# Mutating a minibinder against a cyanobacterial heme-binding protein

Target, a heme-binding protein from Cyanophyceae: MSQTEEPKYSVLQSYDDIEIRQYEPKIVAETVIQTERDRANKAAFSILAAYIFGENTSVKKIAMTAPVTQSQPSEKIAMTAPVIQQEAGENIATSAWAVQFVMPSEYTLATLPKPKDSRITIKEVPSNKVAAIRFSGLAGDEQLQENEAKLSAFLARQGIETKGKAIYAFYDSPFILPAFRHNEVMLELK

Starting minibinder: QRRRRIRRRMIFRALRRLFRLYLDDEGEAERMIEYFEEALDEFADDDDDDDDEDIEVAMYWVLWYLYQRGFPEEFLEDFLEEFRRQ

Predicted structure:
């Protein structure tokens, strides 16, 4: 079984398929694509995957014996889970989606290689509280909206306020059979 | 549509070649290929958009699956290189 790294958190409260979590700080590579969610996810995944598989420039200093004719080397970055999606647009007439890969915890802003693709932004995400609802199967718009509604209703009954747009988290490749996929909808807490 | 089908075959050709290099059991390699063929058919159908982005993302999604299944990084790198040689 592969050890796919995930963002670290502690569980503050648990109820059936819902958790209230305290996430530790993390670093993400993000790209924002102005199109509907499915196309944005596909395009962004390819952009971010290319980065972690070598479309980057290492920031390590060149040793005195390094070849003088070579460009800066690239690095391979380990895959993590989940892949994160969140609506980014303010304009109802224009759809935009932010997609993020979480960088392995061994990296810092100073040690991460520089993306060659200018559509990628590397940024820190501070510690935060998040409510998450877990579900399996297909994660189309209907399933995501249904689970967001369940999570929102639960939080409303608890008197817990949220901020920002819903966050979608996909822990598995689409080549995993739907019944075995781990999907989540998250809401950041105030 | 015909171009998309040809490019999908390239993914499976690369997978089959690499499975033969890394797996001792040819039967296991063929079962893995059949699995990917069925999964890819389901994944690539609903957009009505016919472009090369679907094939590229499918390749990266195969890499993600292989990583999740614990294939060594060497295998993943070889697969990516084989795909890029087209």
């Amino acid at each position: 079984m592969s050890q796919t790294e995930e963002p670290k958190y502690s569980v503050l409260q648990s109820y059936d398929d819902i958790e209230i979590r305290q996430y530790e700080p993390k670093i993400v590579a993000e790209t924002v694509i102005q199109t509907e969610r499915d196309r944005a996810n596909k395009a962004a995944f390819s952009i971010l995957a290319a980065y972690i598989f070598g479309e980057n420039t290492s920031v390590k200093k060149i040793a005195m014996t390094a070849p003088v004719t070579q460009s800066q080397p690239s690095e391979k970055i380990a895959m993590t889970a989940p892949v994160i999606q969140q609506e980014a647009g303010e304009n109802i007439a224009t759809s935009a989606w932010a997609v993020q890969f979480v960088m392995p915890s061994e990296y810092t802003l100073a040690t991460l290689p520089k993306p060659k693709d200018s559509r990628i932004t590397i940024k820190e995400v501070p510690s935060n509280k998040v409510a998450a609802i877990r579900f399996s199967g297909l994660a189309g718009d209907e399933q995501l909206q249904e689970n967001e509604a369940k999570l929102s209703a639960f939080l409303a009954r608890q008197g817990i306020e949220t901020k920002g747009k819903a966050i979608y988290a996909f822990y598995d490749s689409p080549f995993i059979l739907p019944a075995f996929r781990h999907n989540e909808v998250m809401l950041e807490l105030k | 549509q015909r171009r998309r089908r040809i490019r999908r075959r390239m993914i499976f050709r690369a997978l089959r070649r690499l499975f033969r290099l890394y797996l001792d059991d040819e039967g296991e390699a063929e079962r893995m290929i059949e699995y990917f063929e069925e999964a890819l058919d389901e994944f690539a159908d609903d957009d009505d958009d016919d472009d090369d982005e679907d094939i590229e993302v499918a390749m990266y999604w195969v890499l993600w699956y292989l990583y999740q299944r614990g294939f060594p990084e060497e295998f993943l790198e070889d697969f990516l290189e084989e795909f890029r040689r087209q």

Every structure and binding effect below was computed, and should be read as a plausible estimate rather than a measurement.

## Helix 3 and its surroundings

The first design was Y60V+W64Y+Y67H, all in binder helix 3. Y60 had lain across target F45, S46, A49, A50 and F53. W64 had nestled among target F45, M79, V83 and Y171 through P174, while Y67 met target T4 and M79. Were the binder to take on these mutations, the predicted result would be a large loss of binding. No reliable complex emerged, perhaps because shrinking these aromatics together removed too much buried surface. The starting design remained the running best.

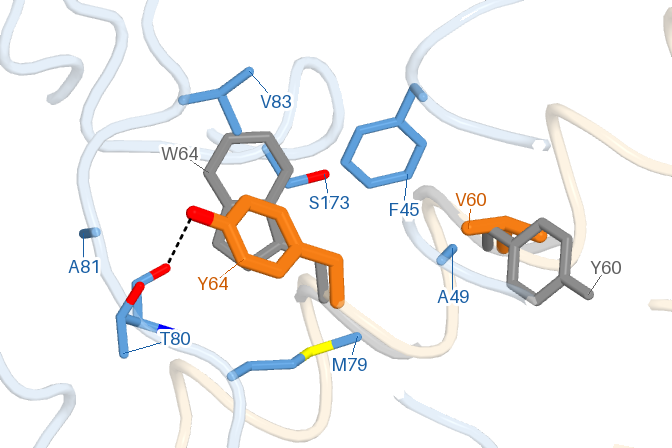
W64Y and Y60V near target F45, A49, M79 and V83, with old side chains gray, new ones orange and target residues blue. Only one of the repeated predictions is pictured each time, with dashes for its possible hydrogen bonds; the text counts only contacts that most of the models share.

In A39F+Q68S+G70L, binder A39 had touched target F175, and G70 had grazed target S2. Binder Q68 had hydrogen-bonded to target D172 and the backbone of Y171 and S173. This variant led to a large predicted affinity loss, with no trustworthy placement on the target. Serine may have been too short for those bonds, or the bulkier replacements may not have fitted.

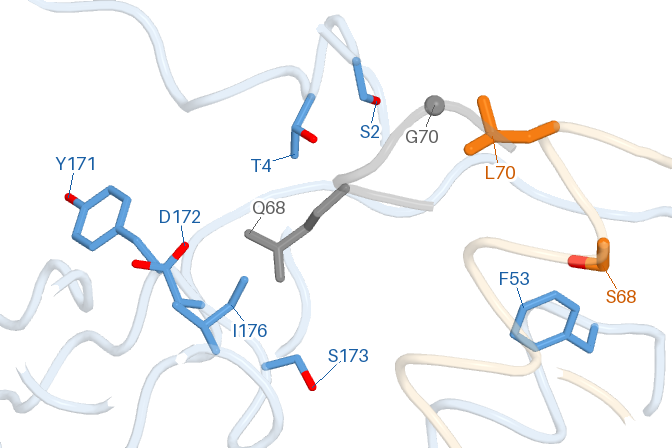
Q68S and G70L laid onto the earlier pose, near target S2, Y171, D172 and S173.

Next came W61Y+Y65A+Q68N. Binder W61 had contacted target K42, F45, P174 and F175, Y65 had met target F175 and I176, and Q68 held the hydrogen bonds just described. The predictions suggested that these mutations may render the binder more potent than the running best. Binder Y61 kept the tryptophan's partners except K42, including a backbone bond to target S173. A65 touched only target I176, and N68 retained the bonds to the target backbone while resting against D172 and I176. Binder F43 also reached target K42, and W64 reached target F170, although binder D54 lost its salt bridge to K42. Smaller side chains may have let the helix settle more snugly. This design became the running best.

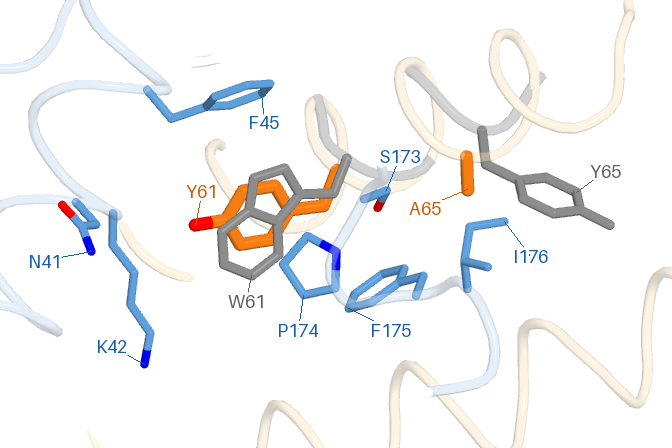
W61Y and Y65A beside target F45, P174, F175 and I176.

## Helix 2 and the following loop

Before F36W+F43P+D49Q, binder F36 had brushed target F175, F43 had touched target K42 and F175, and D49 had formed a salt bridge with target R39. With these mutations installed, the model predicted an inferior binder. W36 found no lasting partner, P43 kept only target F175, and the uncharged Q49 gave up the salt bridge. Proline may also have disturbed helix 2, where binder A39 lost its contact with target F175.

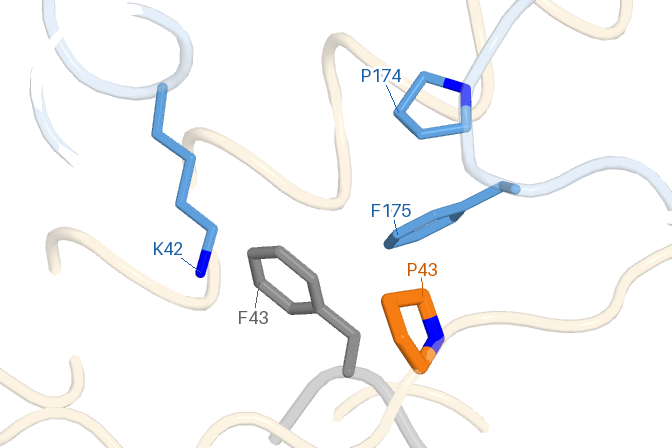
F43P beside target K42, P174 and F175.

## Along helices 3 and 4

D54Y+V62I+Y67T altered binder D54, by then without a regular partner, V62, which touched target F175, and Y67, which met target T4 and bonded to the M79 backbone. The variant was annotated as affinity-enhancing in the predictions. Y54 made no lasting contact, I62 stayed against target F175, and T67 kept a contact with target M79 without the hydrogen bond. Binder N68 gained a bond to target D172, while binder E56 and E77 met target S46 and K76, respectively. A closer overall fit seemed plausible, though no single mutation could be credited. All three were carried into the new running best.

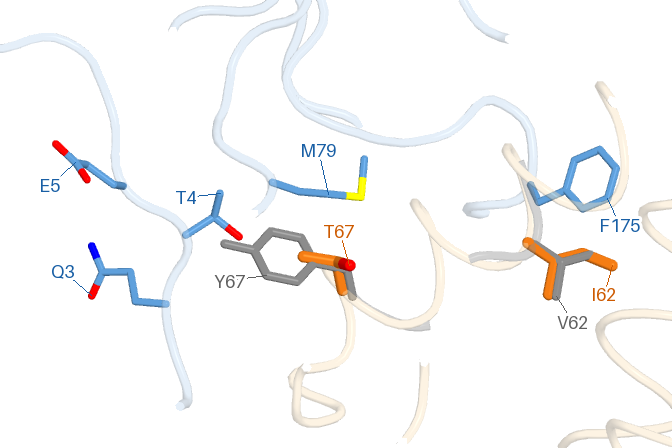
Y67T and V62I with target T4, M79 and F175.

In V57F+G70N+L76K, binder V57 had touched target K42, G70 had lacked a consistent partner, and L76 had rested on target F53. The combination was best thought of as a large downgrade to predicted binding. F57 added contacts with target F45 and S46, and N70 grazed target S2, but the lysine at binder 76 left target F53. Binder L40 and F43 also lost target F175. The larger ring may have pushed helix 2 aside, and a charge probably suited the F53 patch poorly.

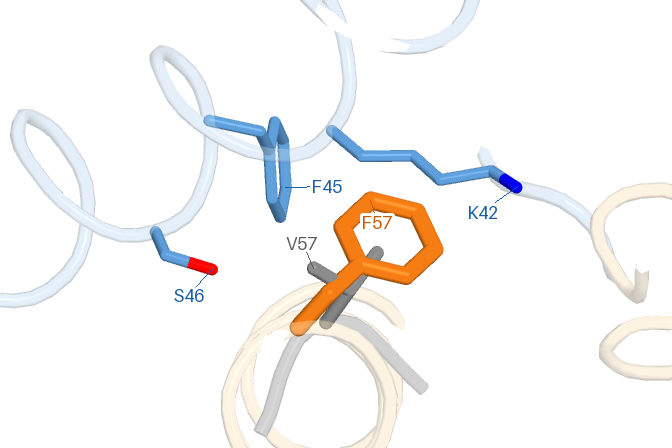
V57F beside target K42, F45 and S46.

L63F+T67F+E77K replaced binder residues that had touched target F53, M79 and K76, respectively. Were the binder to adopt this set, a loss of binding would be expected. F63 stayed on target F53 and F67 reached target T4 as well as M79, but binder K77 disengaged. Binder Y60 lost target A50, and L76 lost target F53. Crowding by the new rings, or repulsion between binder K77 and target K76, could have been responsible.

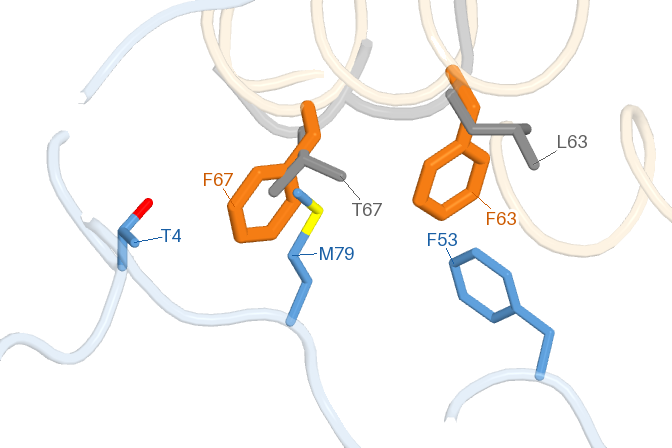
T67F and L63F near target T4, F53 and M79.

## Around the target's Y171–L177 loop

In Y35K+A58M+N68K, binder Y35 had lain against target F175 and L177 and hydrogen-bonded to their backbone. A58 had skimmed target F175, and N68 had bonded to target Y171, D172 and S173. The variant gave a predicted affinity loss. K35 no longer held the loop, although M58 reached target F175. K68 kept the bond to target Y171 and formed a salt bridge with D172, but lost S173. The new charge pair apparently did not make up for the missing ring and backbone bonds.

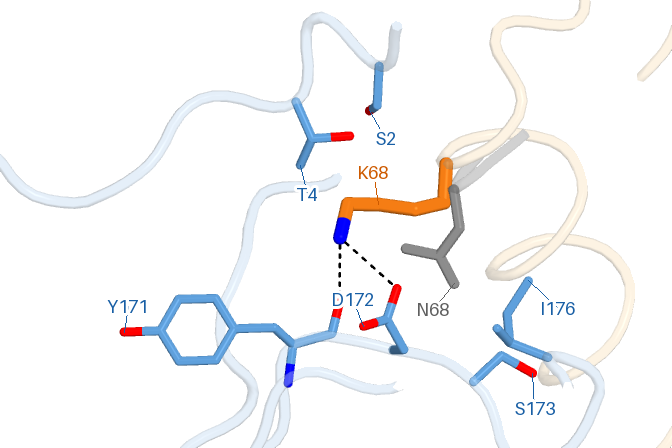
N68K near target T4, Y171, D172 and S173.

Under L40M+F43H+E56Y, the residues replaced were binder L40, against target F175, F43, against target K42 and F175, and E56, against target S46. By prediction, these mutations may leave the binder far less potent than the running best. The model could not place it with confidence. Histidine may have been too polar beside target F175, or tyrosine too bulky beside S46.

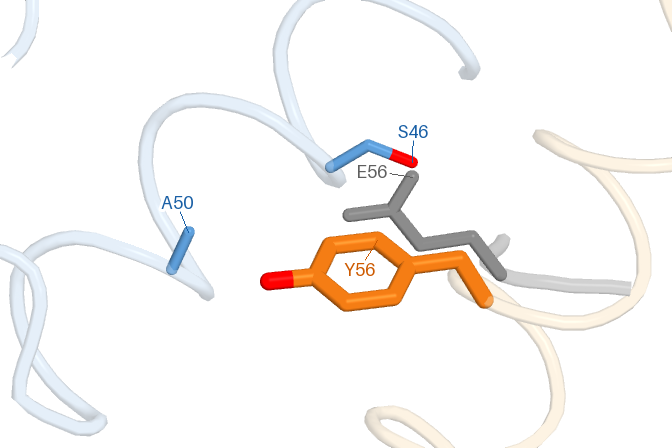
E56Y beside target S46 and A50.

F43Y+A65Y+N68Q added a hydroxyl to binder F43, the neighbor of target K42 and F175. It also restored the starting residues at binder 65, which touched target I176, and 68, which bonded to the loop. With these installed, the binder was expected to prove inferior. Y43 lost target F175, while Y65 gained it. Q68 kept the hydrogen bonds but left target I176, and binder T67 and L76 lost target M79 and F53, respectively. The larger residues may have lifted this end of helix 3.

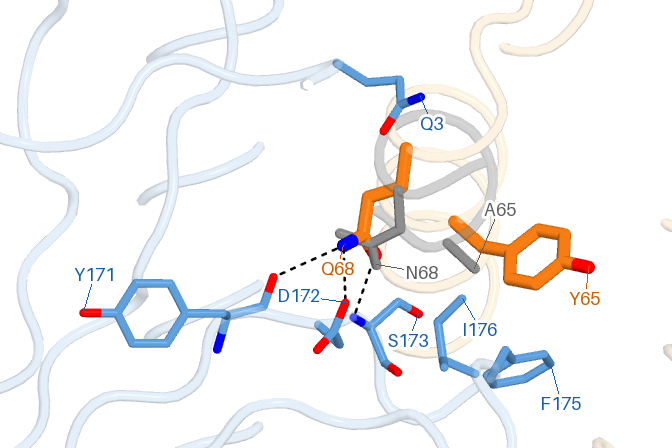
N68Q and A65Y with target Y171, D172, S173, F175 and I176.

F43Y+A65L+N68A changed the same binder positions, again starting from F43 on target K42 and F175, A65 on I176, and N68 bonded to the loop. Its computed annotation was affinity-lowering. Y43 kept both partners this time and L65 added target F175, but A68 only skimmed the target's N terminus. Binder Y35 also lost its bond to target L177. Alanine has no polar side chain, so the missing hydrogen bonds at 68 were a likely cost.

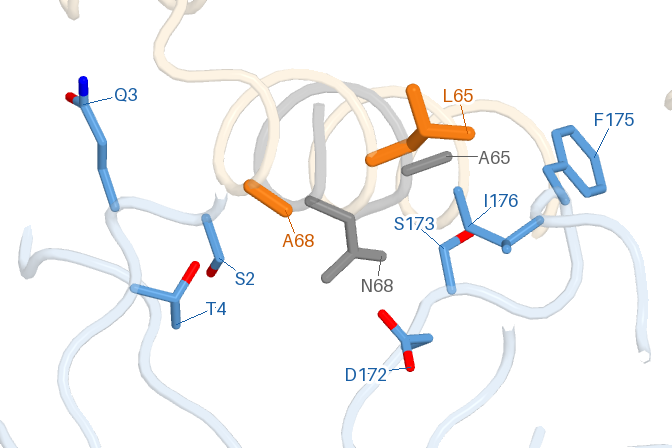
N68A and A65L near target T4, D172, S173, F175 and I176.

F36H+A58Y+I62V centered on target F175, which binder F36 and I62 had contacted and A58 had only grazed. The set amounted to a predicted downgrade to binding. All three replacements touched target F175, and binder R69 and R84 found target I176 and F53, respectively. However, binder Y35 lost its bonds to the loop backbone. The bulky Y58 may have shifted the loop away from it.

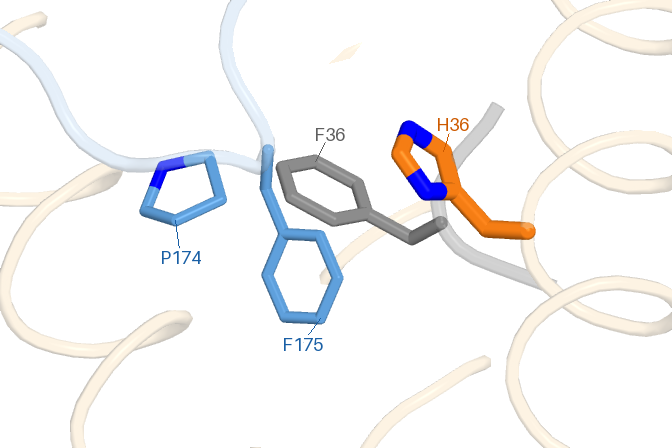
F36H beside target P174 and F175, with the old binder laid onto the new pose.

E53D+I62A+A65G shortened binder E53, which had skimmed target A43, I62, which touched target F175, and A65, which touched target I176. Were the binder trimmed this way, the predicted result would be a large loss of binding. D53 had no lasting partner, A62 still met target F175, and G65 only brushed target S173 and I176. Less nonpolar surface probably covered the loop, and glycine may have loosened the helix.

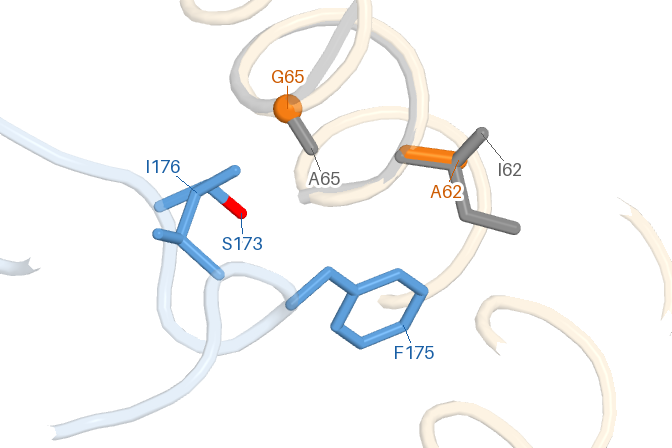
A65G and I62A near target S173, F175 and I176.

Y35W+A39V+F43I changed the helix 2 face, where binder Y35 had bonded to target F175 and L177, A39 had touched F175, and F43 had met K42 and F175. This variant brought a large predicted affinity loss. W35 still lay against both partners but bonded only to target F175. V39 added target P174, while I43 lost F175 and scarcely reached K42. Hydrophobicity alone seemed insufficient here, and the branched side chains may have suited the helix poorly.

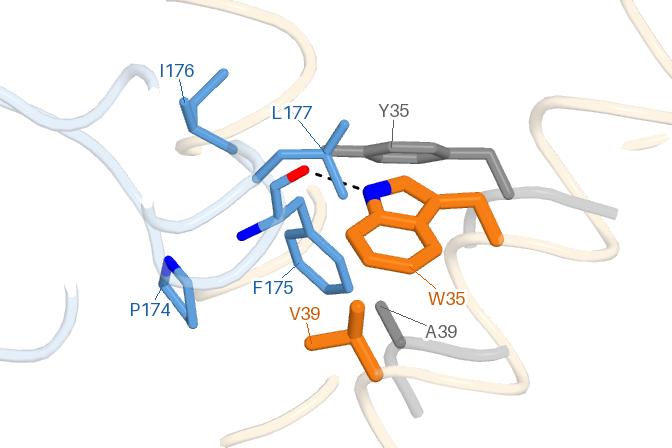
Y35W and A39V beside target P174, F175 and L177.

## The target's S46, F53 and K76 surfaces

In E56Y+G70S+E77K, binder E56 had touched target S46, G70 had no regular partner, and E77 had touched target K76. The calculation indicated that these mutations may render the binder much less potent than the running best. No dependable complex was obtained, so contacts could not explain the result. Each position had already been changed in a design that scored poorly, leaving the cause unresolved.

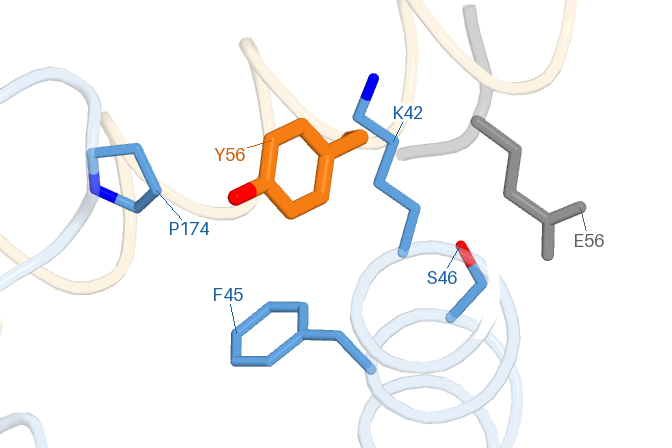
E56Y laid onto the earlier pose, near target K42, F45 and S46.

I62T+E73K+L80F replaced binder residues that had contacted target F175, A78 and F53, respectively. With these installed, the model predicted a roughly equivalent binder. T62 stayed on target F175, K73 only grazed target K76, and F80 touched both target F53 and K76. Binder E81 gained a salt bridge to target K76, while F36 lost target F175. Gains and losses may have balanced, and the running best was kept.

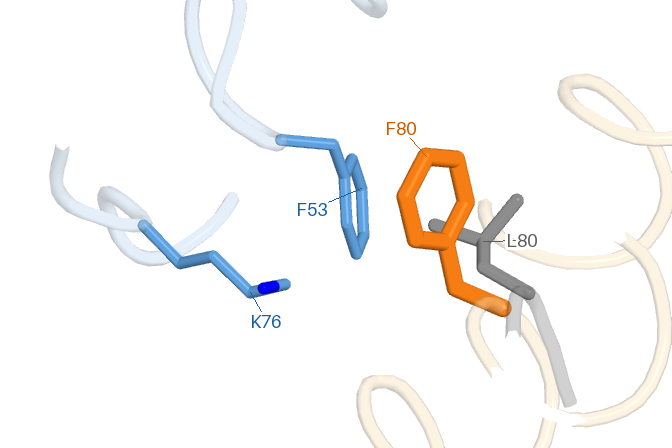
L80F beside target F53 and K76.

In E56R+Y61R+I62L, binder E56 had met target S46, Y61 had lain among target F45, P174 and F175, and I62 had touched F175. The variant was annotated as strongly affinity-lowering by prediction, and it could not be placed reliably. Arginine at 61 probably suited its nonpolar surroundings poorly, and both new positive charges may have been repelled by target K42.

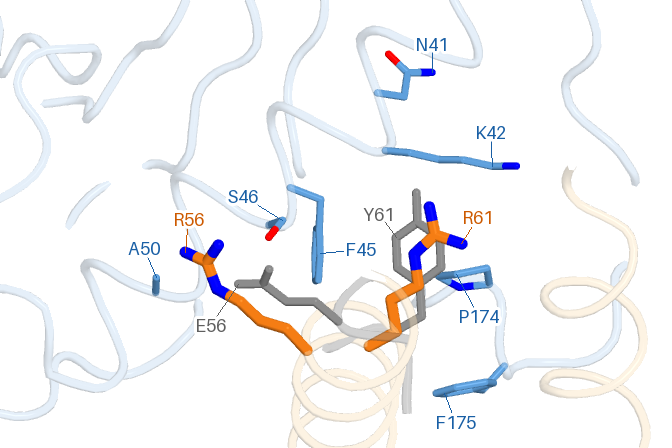
Y61R and E56R near target K42, F45, S46, P174 and F175.

## What this target wants from a binder

The best design overall carried D54Y+W61Y+V62I+Y65A+Y67T+Q68N. It had a confidently modelled interface and better predicted binding than the start.

Final minibinder: QRRRRIRRRMIFRALRRLFRLYLDDEGEAERMIEYFEEALDEFADDDDDDDDEYIEVAMYYILWALTNRGFPEEFLEDFLEEFRRQ

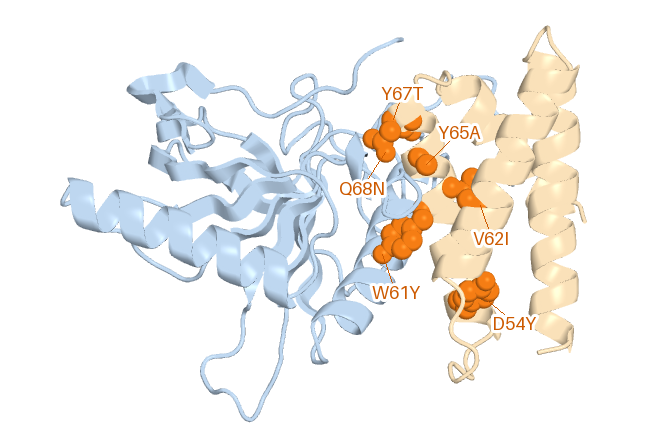
The final complex, with the target pale blue, the binder pale orange and the side chains that differ from the start as orange spheres.

Because mutations always came in groups, the preferences at individual positions remained inferences. The predictions favored an aromatic center on binder helix 3: Y60 across the target's F45–F53 helix, Y61 against target F45, P174 and F175, and W64 between target F45, M79, V83 and the F170–P174 stretch. Beside it, they favored compact residues, with alanine at binder 65, threonine at 67, and asparagine at 68 to hydrogen-bond with target Y171, D172 and S173.

Target F175 was best surrounded by binder F36, A39, L40, F43 and I62, although threonine at 62 was tolerated in one combination. Binder Y35 supplied both a ring and hydrogen bonds to the loop backbone. Target F53 was covered by nonpolar residues at binder 63, 76 and 80.

The predictions disfavored designs with added bulk at binder 39 or 56–58, positive charge at 35, 61, 68, 76 or 77, glycine at 65, or replacements for F43 or G70. Extra contacts were often not enough when a design also loosened the hold on the target's Y171–L177 loop.